# Side-chain replacements in a minibinder against a Streptomyces dehydratase

The target is a dehydratase from Streptomyces, possibly one domain of a larger protein. Its binding site spans helices, strands and adjoining loops, with hydrophobic side chains lying among charged ones.

Target sequence: MLQPDERLLFRISALTADAHRIHYDVPYCRDEEGHPGLVVHGPLLALLMLELVRRYAPERRLRSLSYRLRRPVFAGEHIAAAGAPTADGAELSLATARERRHATAEVTFSRAG

Starting minibinder, 63 residues: MEEFTADDRRRIIEIWAAMEAAEAERGGVFELSPDQIRLMLKFYDVLSSPDGLEQALRILEAQ

This is the structural model for those sequences.
Amino acid sequence: MLQPDERLLFRISALTADAHRIHYDVPYCRDEEGHPGLVVHGPLLALLMLELVRRYAPERRLRSLSYRLRRPVFAGEHIAAAGAPTADGAELSLATARERRHATAEVTFSRAG
Amino acid sequence: MEEFTADDRRRIIEIWAAMEAAEAERGGVFELSPDQIRLMLKFYDVLSSPDGLEQALRILEAQ
Repeated sequence: MLQPDERLLFRISALTADAHRIHYDVPYCRDEEGHPGLVVHGPLLALLMLELVRRYAPERRLRSLSYRLRRPVFAGEHIAAAGAPTADGAELSLATARERRHATAEVTFSRAG
Repeated sequence: MEEFTADDRRRIIEIWAAMEAAEAERGGVFELSPDQIRLMLKFYDVLSSPDGLEQALRILEAQ
């Protein structure tokens, strides 16, 4: 899932009942929004950051995630996820060749127990 | 492995819509609770597994 394509975006929109044209309508993206292609769902970007935490800290329980979309990612772009520990959780970000911080998140871990 | 149910989908629809609405409201930060995080990761497993995605699509076809 590090390179979302139009097939994945369509399936996500169908499963989530998400009718936003930016996820499936190329002429709309180009002509109305000025985008170079289909927009990857912001919530999918949050999922990629959550999966990074689950992969690298599987023993920790997450108490919260605070997420922010900064710049859209487009279908076909390669996404790199990065994270760093904080005092009570982790900071996360997603990058592409165009930008280091398309989306960011902060997670907190539950205290012991 | 773990079944993705019609109730799971209904809850994902609500979370997804709320997250995208927060994006549109400019400067919004959206927070997920522990239960929402668990459900979102369950959905990620569906999207990343051929078997899970096929199961979810069969739920749509049963409508």

All structures and effects described here come from structure prediction, and none is a measurement. Each mutant is made from, and compared with, the best design so far, called the template.

## 1. M40R, F43Q and D45N

When M40R, F43Q and D45N are modeled, the complex is strongly destabilized. Binder Arg40 brings a charge beside target Leu47, Gln43 loses the phenylalanine's packing against target Leu15 and Thr16, and Asn45 trades a salt bridge to target Arg54 for a hydrogen bond. Polar groups probably suit these leucines poorly, although the individual effects cannot be separated.

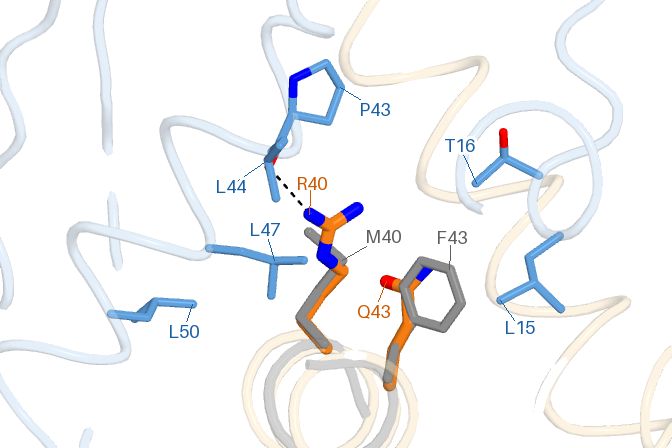
M40R and F43Q near target Leu15, Thr16, Pro43 and Leu47, with old side chains gray, new ones orange and target residues blue. Throughout, dashed lines are the polar contacts of just the one model drawn; only those that persist from model to model count as bonds in the text.

## 2. W16L, F43L and A56M

In the prediction, W16L with F43L and A56M seems to hurt binding severely. Binder Trp16 lies against target Ile12, Thr16, His41, Pro43, Leu44 and Leu47 and hydrogen-bonds to Asp18, whereas leucine reaches only Thr16 and Pro43. Both other replacements retain contact with target Leu15, making the missing indole a plausible but unproven cause.

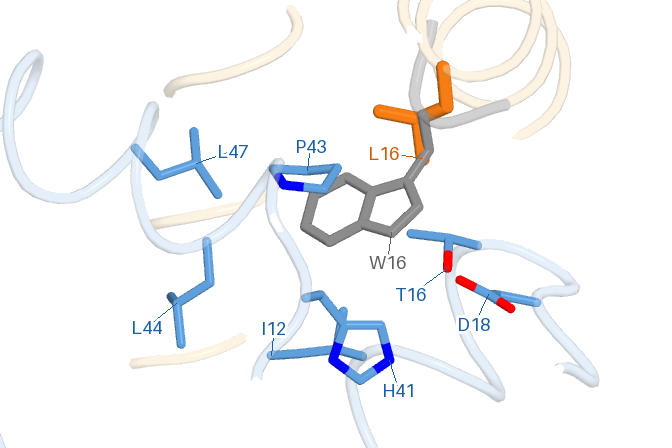
W16L among target Ile12, Thr16, Asp18, His41 and Pro43.

## 3. E23R, Y44E and L47A

With E23R, Y44E and L47A, the binder is predicted to bind much less readily. Binder Arg23 loses target Tyr67, Ala47 gives up target Met1 and Ile12, and Glu44 sits near the like-charged target Glu51. Lost packing and repulsion may together outweigh the new salt bridge from Glu44 to target Arg54.

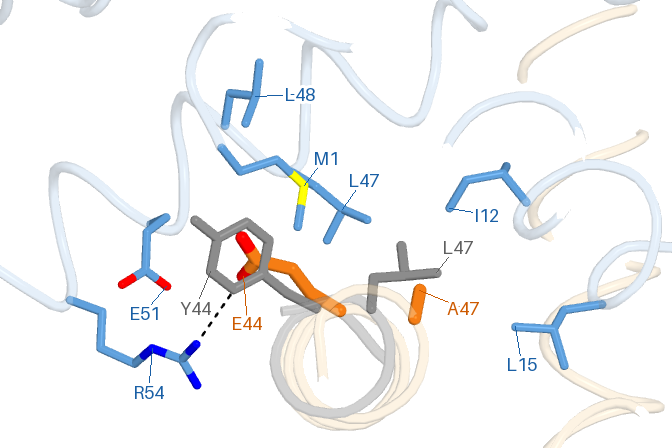
Y44E and L47A near target Met1, Ile12, Glu51 and Arg54.

## 4. G28V, L32P and D45K

Our model suggests that G28V, L32P and D45K together hinder recognition of the target. In the template, binder Phe30 and Leu32 pair through their backbones with target Tyr67 and Leu65. This pairing disappears, consistent with proline's lack of an amide hydrogen. Binder Lys45 also forfeits the salt bridge to target Arg54, while position 28 remains peripheral.

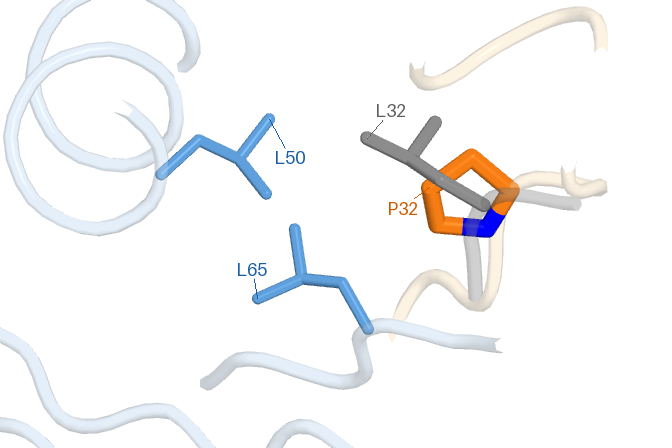
L32P beside target Leu50 and Leu65.

## 5. R9Q, V29T and E31N

R9Q, V29T and E31N are expected to leave binding about as it is, so the template stays. Binder Gln9 still hydrogen-bonds to the target backbone at Leu15, though no longer at Ala14. Binder Thr29 shifts from target Arg68 to Ser66, to which binder Asn31 also hydrogen-bonds. These exchanges may roughly balance.

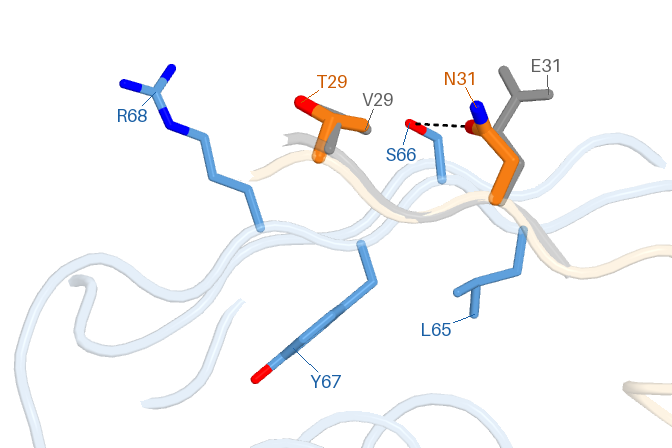
V29T and E31N alongside target Leu65, Ser66, Tyr67 and Arg68.

## 6. E20N

When E20N is modeled, the complex is essentially unaffected. Binder Asn20 turns a like-charge approach to target Asp18 into a hydrogen bond and stays against target Pro43. Losing the hydrogen bond to target His23 may cancel the benefit.

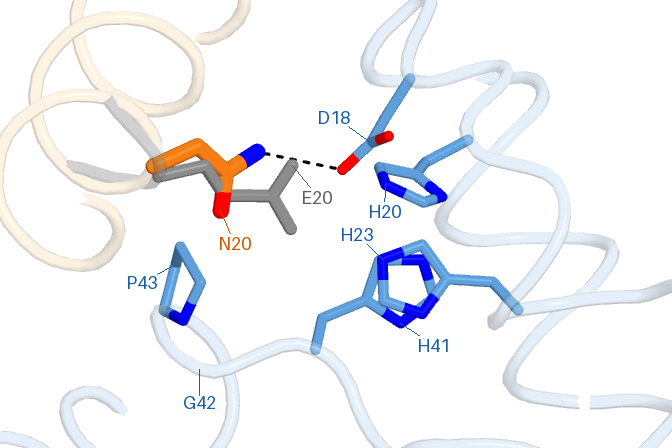
E20N near target Asp18, His23 and Pro43.

## 7. I37R

I37R seems to matter little for predicted binding. Binder Arg37 loses target Ser64 and Leu65 but still rests against Leu50 and Leu62, adding a hydrogen bond to the Leu62 backbone. Its aliphatic stem may partly stand in for isoleucine. Binder Trp16 loses target Asp18 and Leu47 with no evident net cost.

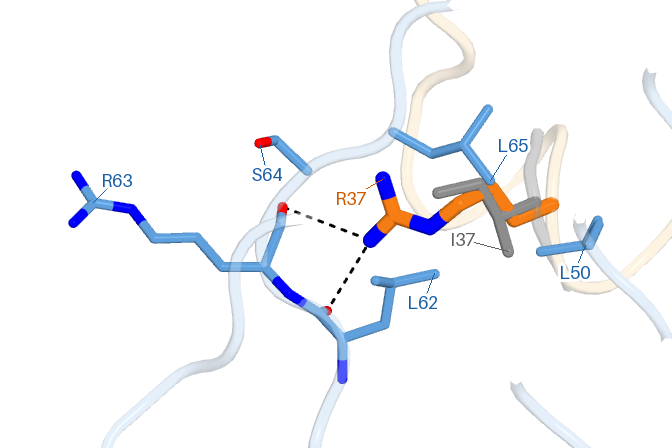
I37R among target Leu50, Leu62, Ser64 and Leu65.

## 8. M19E, M40I and A56V

Carrying M19E, M40I and A56V, the binder is predicted to bind far less readily. All three positions keep their partners, but binder Glu19 now holds a charge against target Pro43 and Tyr67. Binder Trp16 also loses target Leu44, Leu47 and its hydrogen bond to Asp18. Partial charge burial and a disturbed tryptophan fit could both contribute.

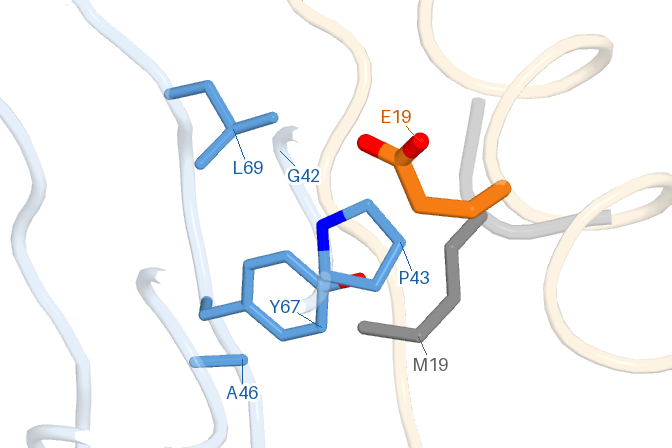
M19E near target Pro43, Ala46 and Tyr67.

## 9. F43M, L53F and A56E

Our model suggests that F43M, L53F and A56E together hardly affect recognition. Binder Met43 preserves packing with target Leu15 and Thr16, and Phe53 stays against target Arg11. Binder Glu56 keeps Leu15 and forms a salt bridge with Arg11, which may help accommodate its charge.

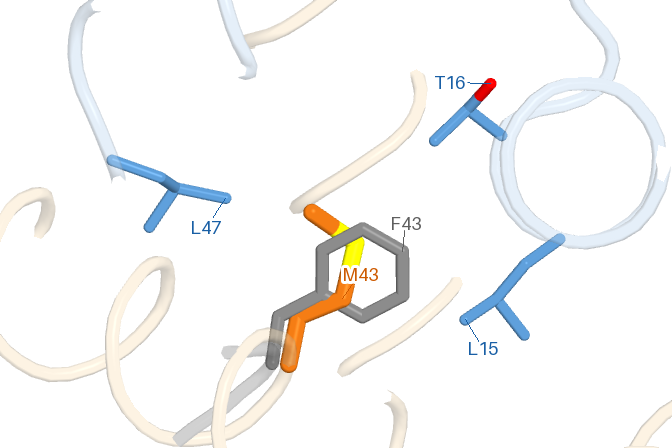
F43M beside target Leu15, Thr16 and Leu47.

## 10. F43Y

F43Y is expected to weaken binding. The ring still meets target Leu15 and Thr16, while binder Leu47 loses target Met1 and binder Tyr44 gains target Leu48. These shifts explain little; the added hydroxyl may be costly in largely nonpolar surroundings.

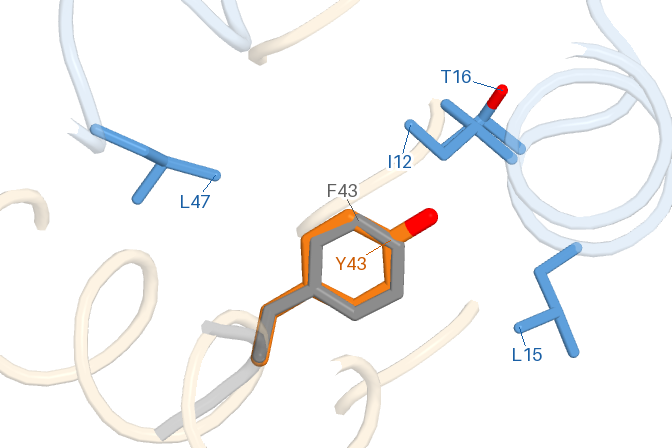
F43Y among target Ile12, Leu15, Thr16 and Leu47.

## 11. L57F

When L57F is modeled, the complex is stabilized. Binder Leu57, in the third helix, makes no lasting contact with the target, whereas phenylalanine reaches target Arg11, Ala14 and Leu15. The larger ring probably covers helical surface that leucine leaves open. This mutant becomes the template.

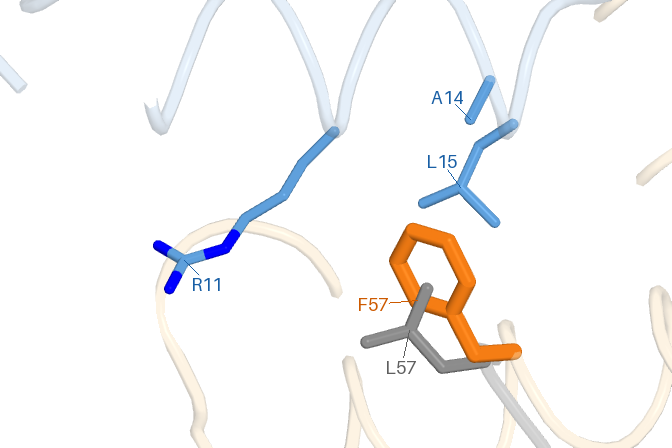
L57F beside target Arg11, Ala14 and Leu15.

## 12. E31Q, L32E and P34K

In the prediction, E31Q with L32E and P34K seems to hurt binding greatly. The mutant cannot be placed reliably on the target, so its contacts are unknown. In the template, binder Leu32 lies against target Leu65 and binder Pro34 against target Arg63. An acid facing leucine and a lysine facing arginine could both be unfavorable.

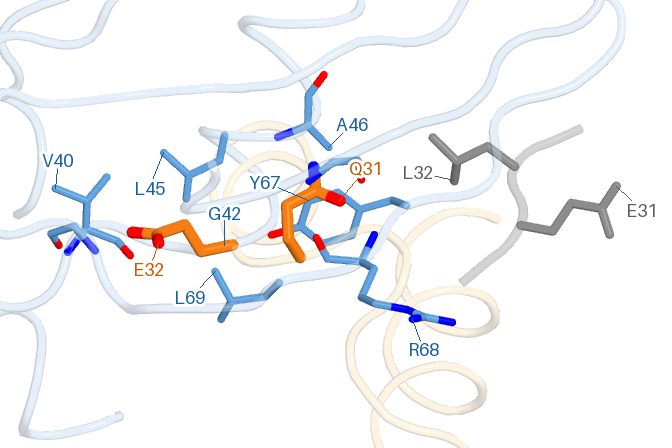
L32E and E31Q, with the mutant overlaid on the template's pose and target Ala46, Tyr67, Arg68 and Leu69 among the residues drawn.

## 13. F30A, E31S and K42F

With F30A, E31S and K42F, the binder is predicted to bind more readily. Binder Ala30 keeps the backbone pairing with target Tyr67 and sits against that residue, Ser31 only grazes the target strand, and position 42 remains out of regular contact. Elsewhere, binder Glu23 gains target Pro43 and binder Tyr44 gains target Leu48, but binder Trp16 loses target Leu47. The contacts offer no clear explanation, and all three replacements pass into the template together.

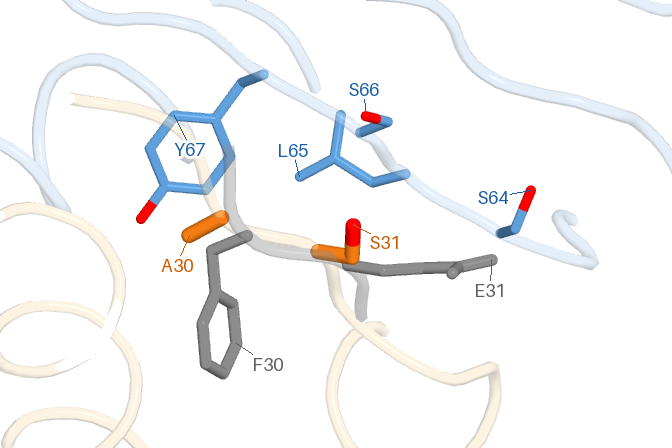
F30A and E31S alongside target Ser64, Leu65, Ser66 and Tyr67.

## 14. R9V, I12L and F43Y

Our model suggests that R9V, I12L and F43Y strongly hinder recognition. Binder Val9 cannot reproduce arginine's hydrogen bonds to the backbone of target Ala14 and Leu15, and binder position 12 loses its marginal contact with target Thr16. Binder Phe57 also loses target Arg11 and Leu15. These losses may add to the penalty seen for F43Y alone.

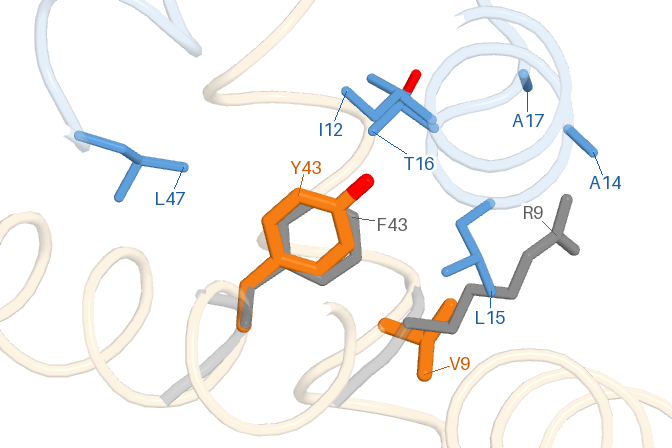
F43Y and R9V near target Ala14, Leu15, Thr16 and Leu47.

## 15. R9Y, P34A and F57L

R9Y, P34A and F57L are expected to weaken binding sharply. Restoring binder Leu57 removes the packing gained in mutant 11, which probably explains part of the decline. Binder Tyr9 bonds to the target backbone at Leu15 but not Ala14, and binder Trp16 loses target Asp18. A new backbone hydrogen bond between binder Ala34 and target Arg63 apparently does not compensate.

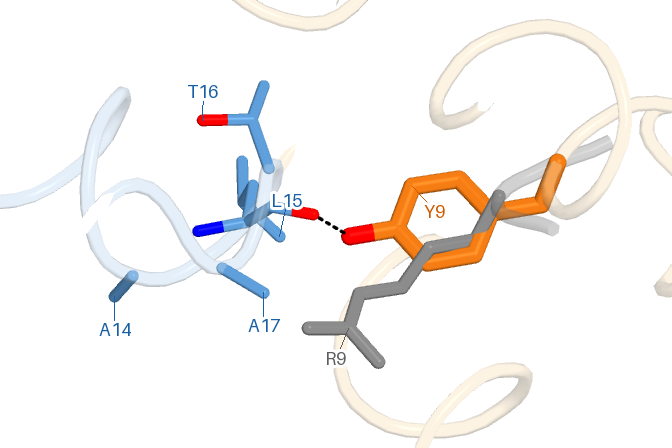
R9Y beside target Ala14, Leu15, Thr16 and Ala17.

## 16. A56R

When A56R is modeled, the complex is greatly destabilized. Binder Ala56 nestles against target Leu15, whereas arginine finds no stable partner. Because glutamate is tolerated here in mutant 9, size alone is an unlikely explanation, and repulsion from target Arg11 may contribute.

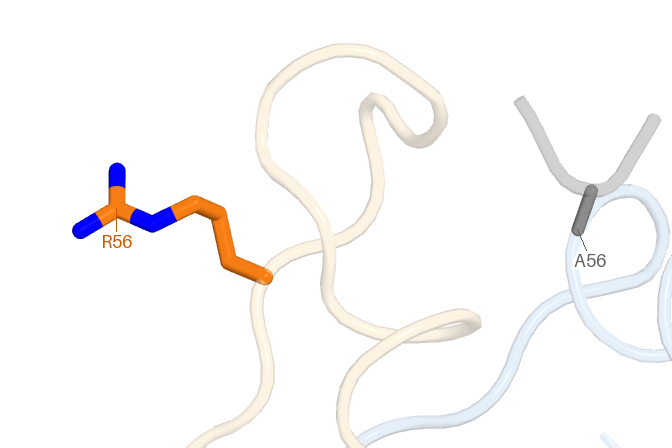
A56R, with the template overlaid on the mutant's pose and no target residue near enough to draw.

## 17. W16L, I37F and M40W

W16L with I37F and M40W seems to hurt predicted binding severely. No dependable arrangement of the complex emerges, so new contacts cannot be assigned. Removing binder Trp16 while adding bulk at positions facing target Leu47, Leu50 and Leu62 may spoil the fit.

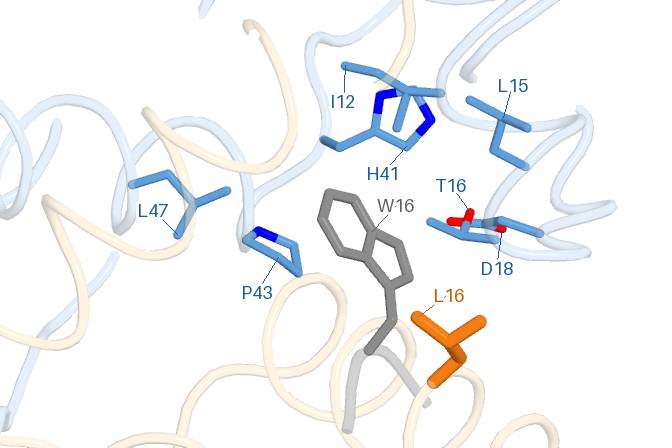
W16L, with the mutant overlaid on the template's pose near target Thr16, Asp18, His41 and Pro43.

## Final design

The best design is mutant 13, which carries F30A, E31S, K42F and the earlier L57F. It is predicted to be far better than the starting binder, with a confidently modeled interface.

Final sequence: MEEFTADDRRRIIEIWAAMEAAEAERGGVASLSPDQIRLMLFFYDVLSSPDGLEQAFRILEAQ

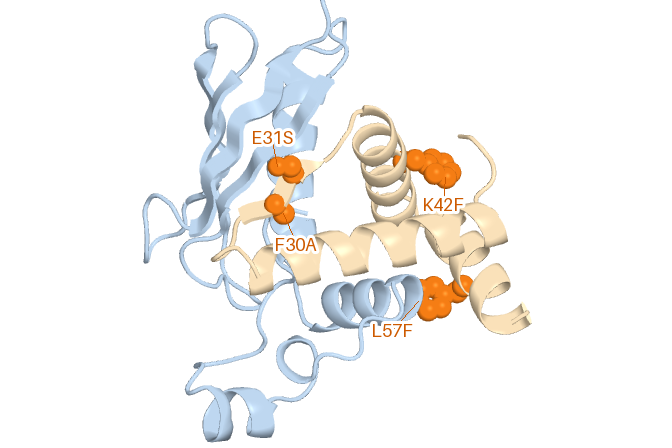
The final complex, with the target pale blue, the binder pale orange and side chains that differ from the start as orange spheres.

## What the predictions favor

The predictions favor a hydrophobic center built from binder Trp16, Met19, Met40 and Phe43. Both mutants lacking Trp16 fare far worse, though each carries other replacements. Position 43 appears to suit phenylalanine or methionine, nonpolar residues that reach both target Leu15 and Thr16. Nearby, phenylalanine at binder position 57 gives the only gain traceable to a single replacement.

Around this center, favored designs keep backbone pairing from binder positions 30 and 32 to target Tyr67 and Leu65, with alanine sufficient at 30. They also retain a hydrogen-bond donor such as arginine or glutamine at binder position 9, the packing of binder Tyr44 and Leu47, and binder Asp45 opposite target Arg54. Binder positions 20 and 37 tolerate asparagine and arginine, respectively.

The clearest replacements to avoid are F43Y and A56R. With less certainty, the combined mutants argue against proline or glutamate at binder position 32 and against charges at 19, 40 and 44, which face nonpolar target side chains.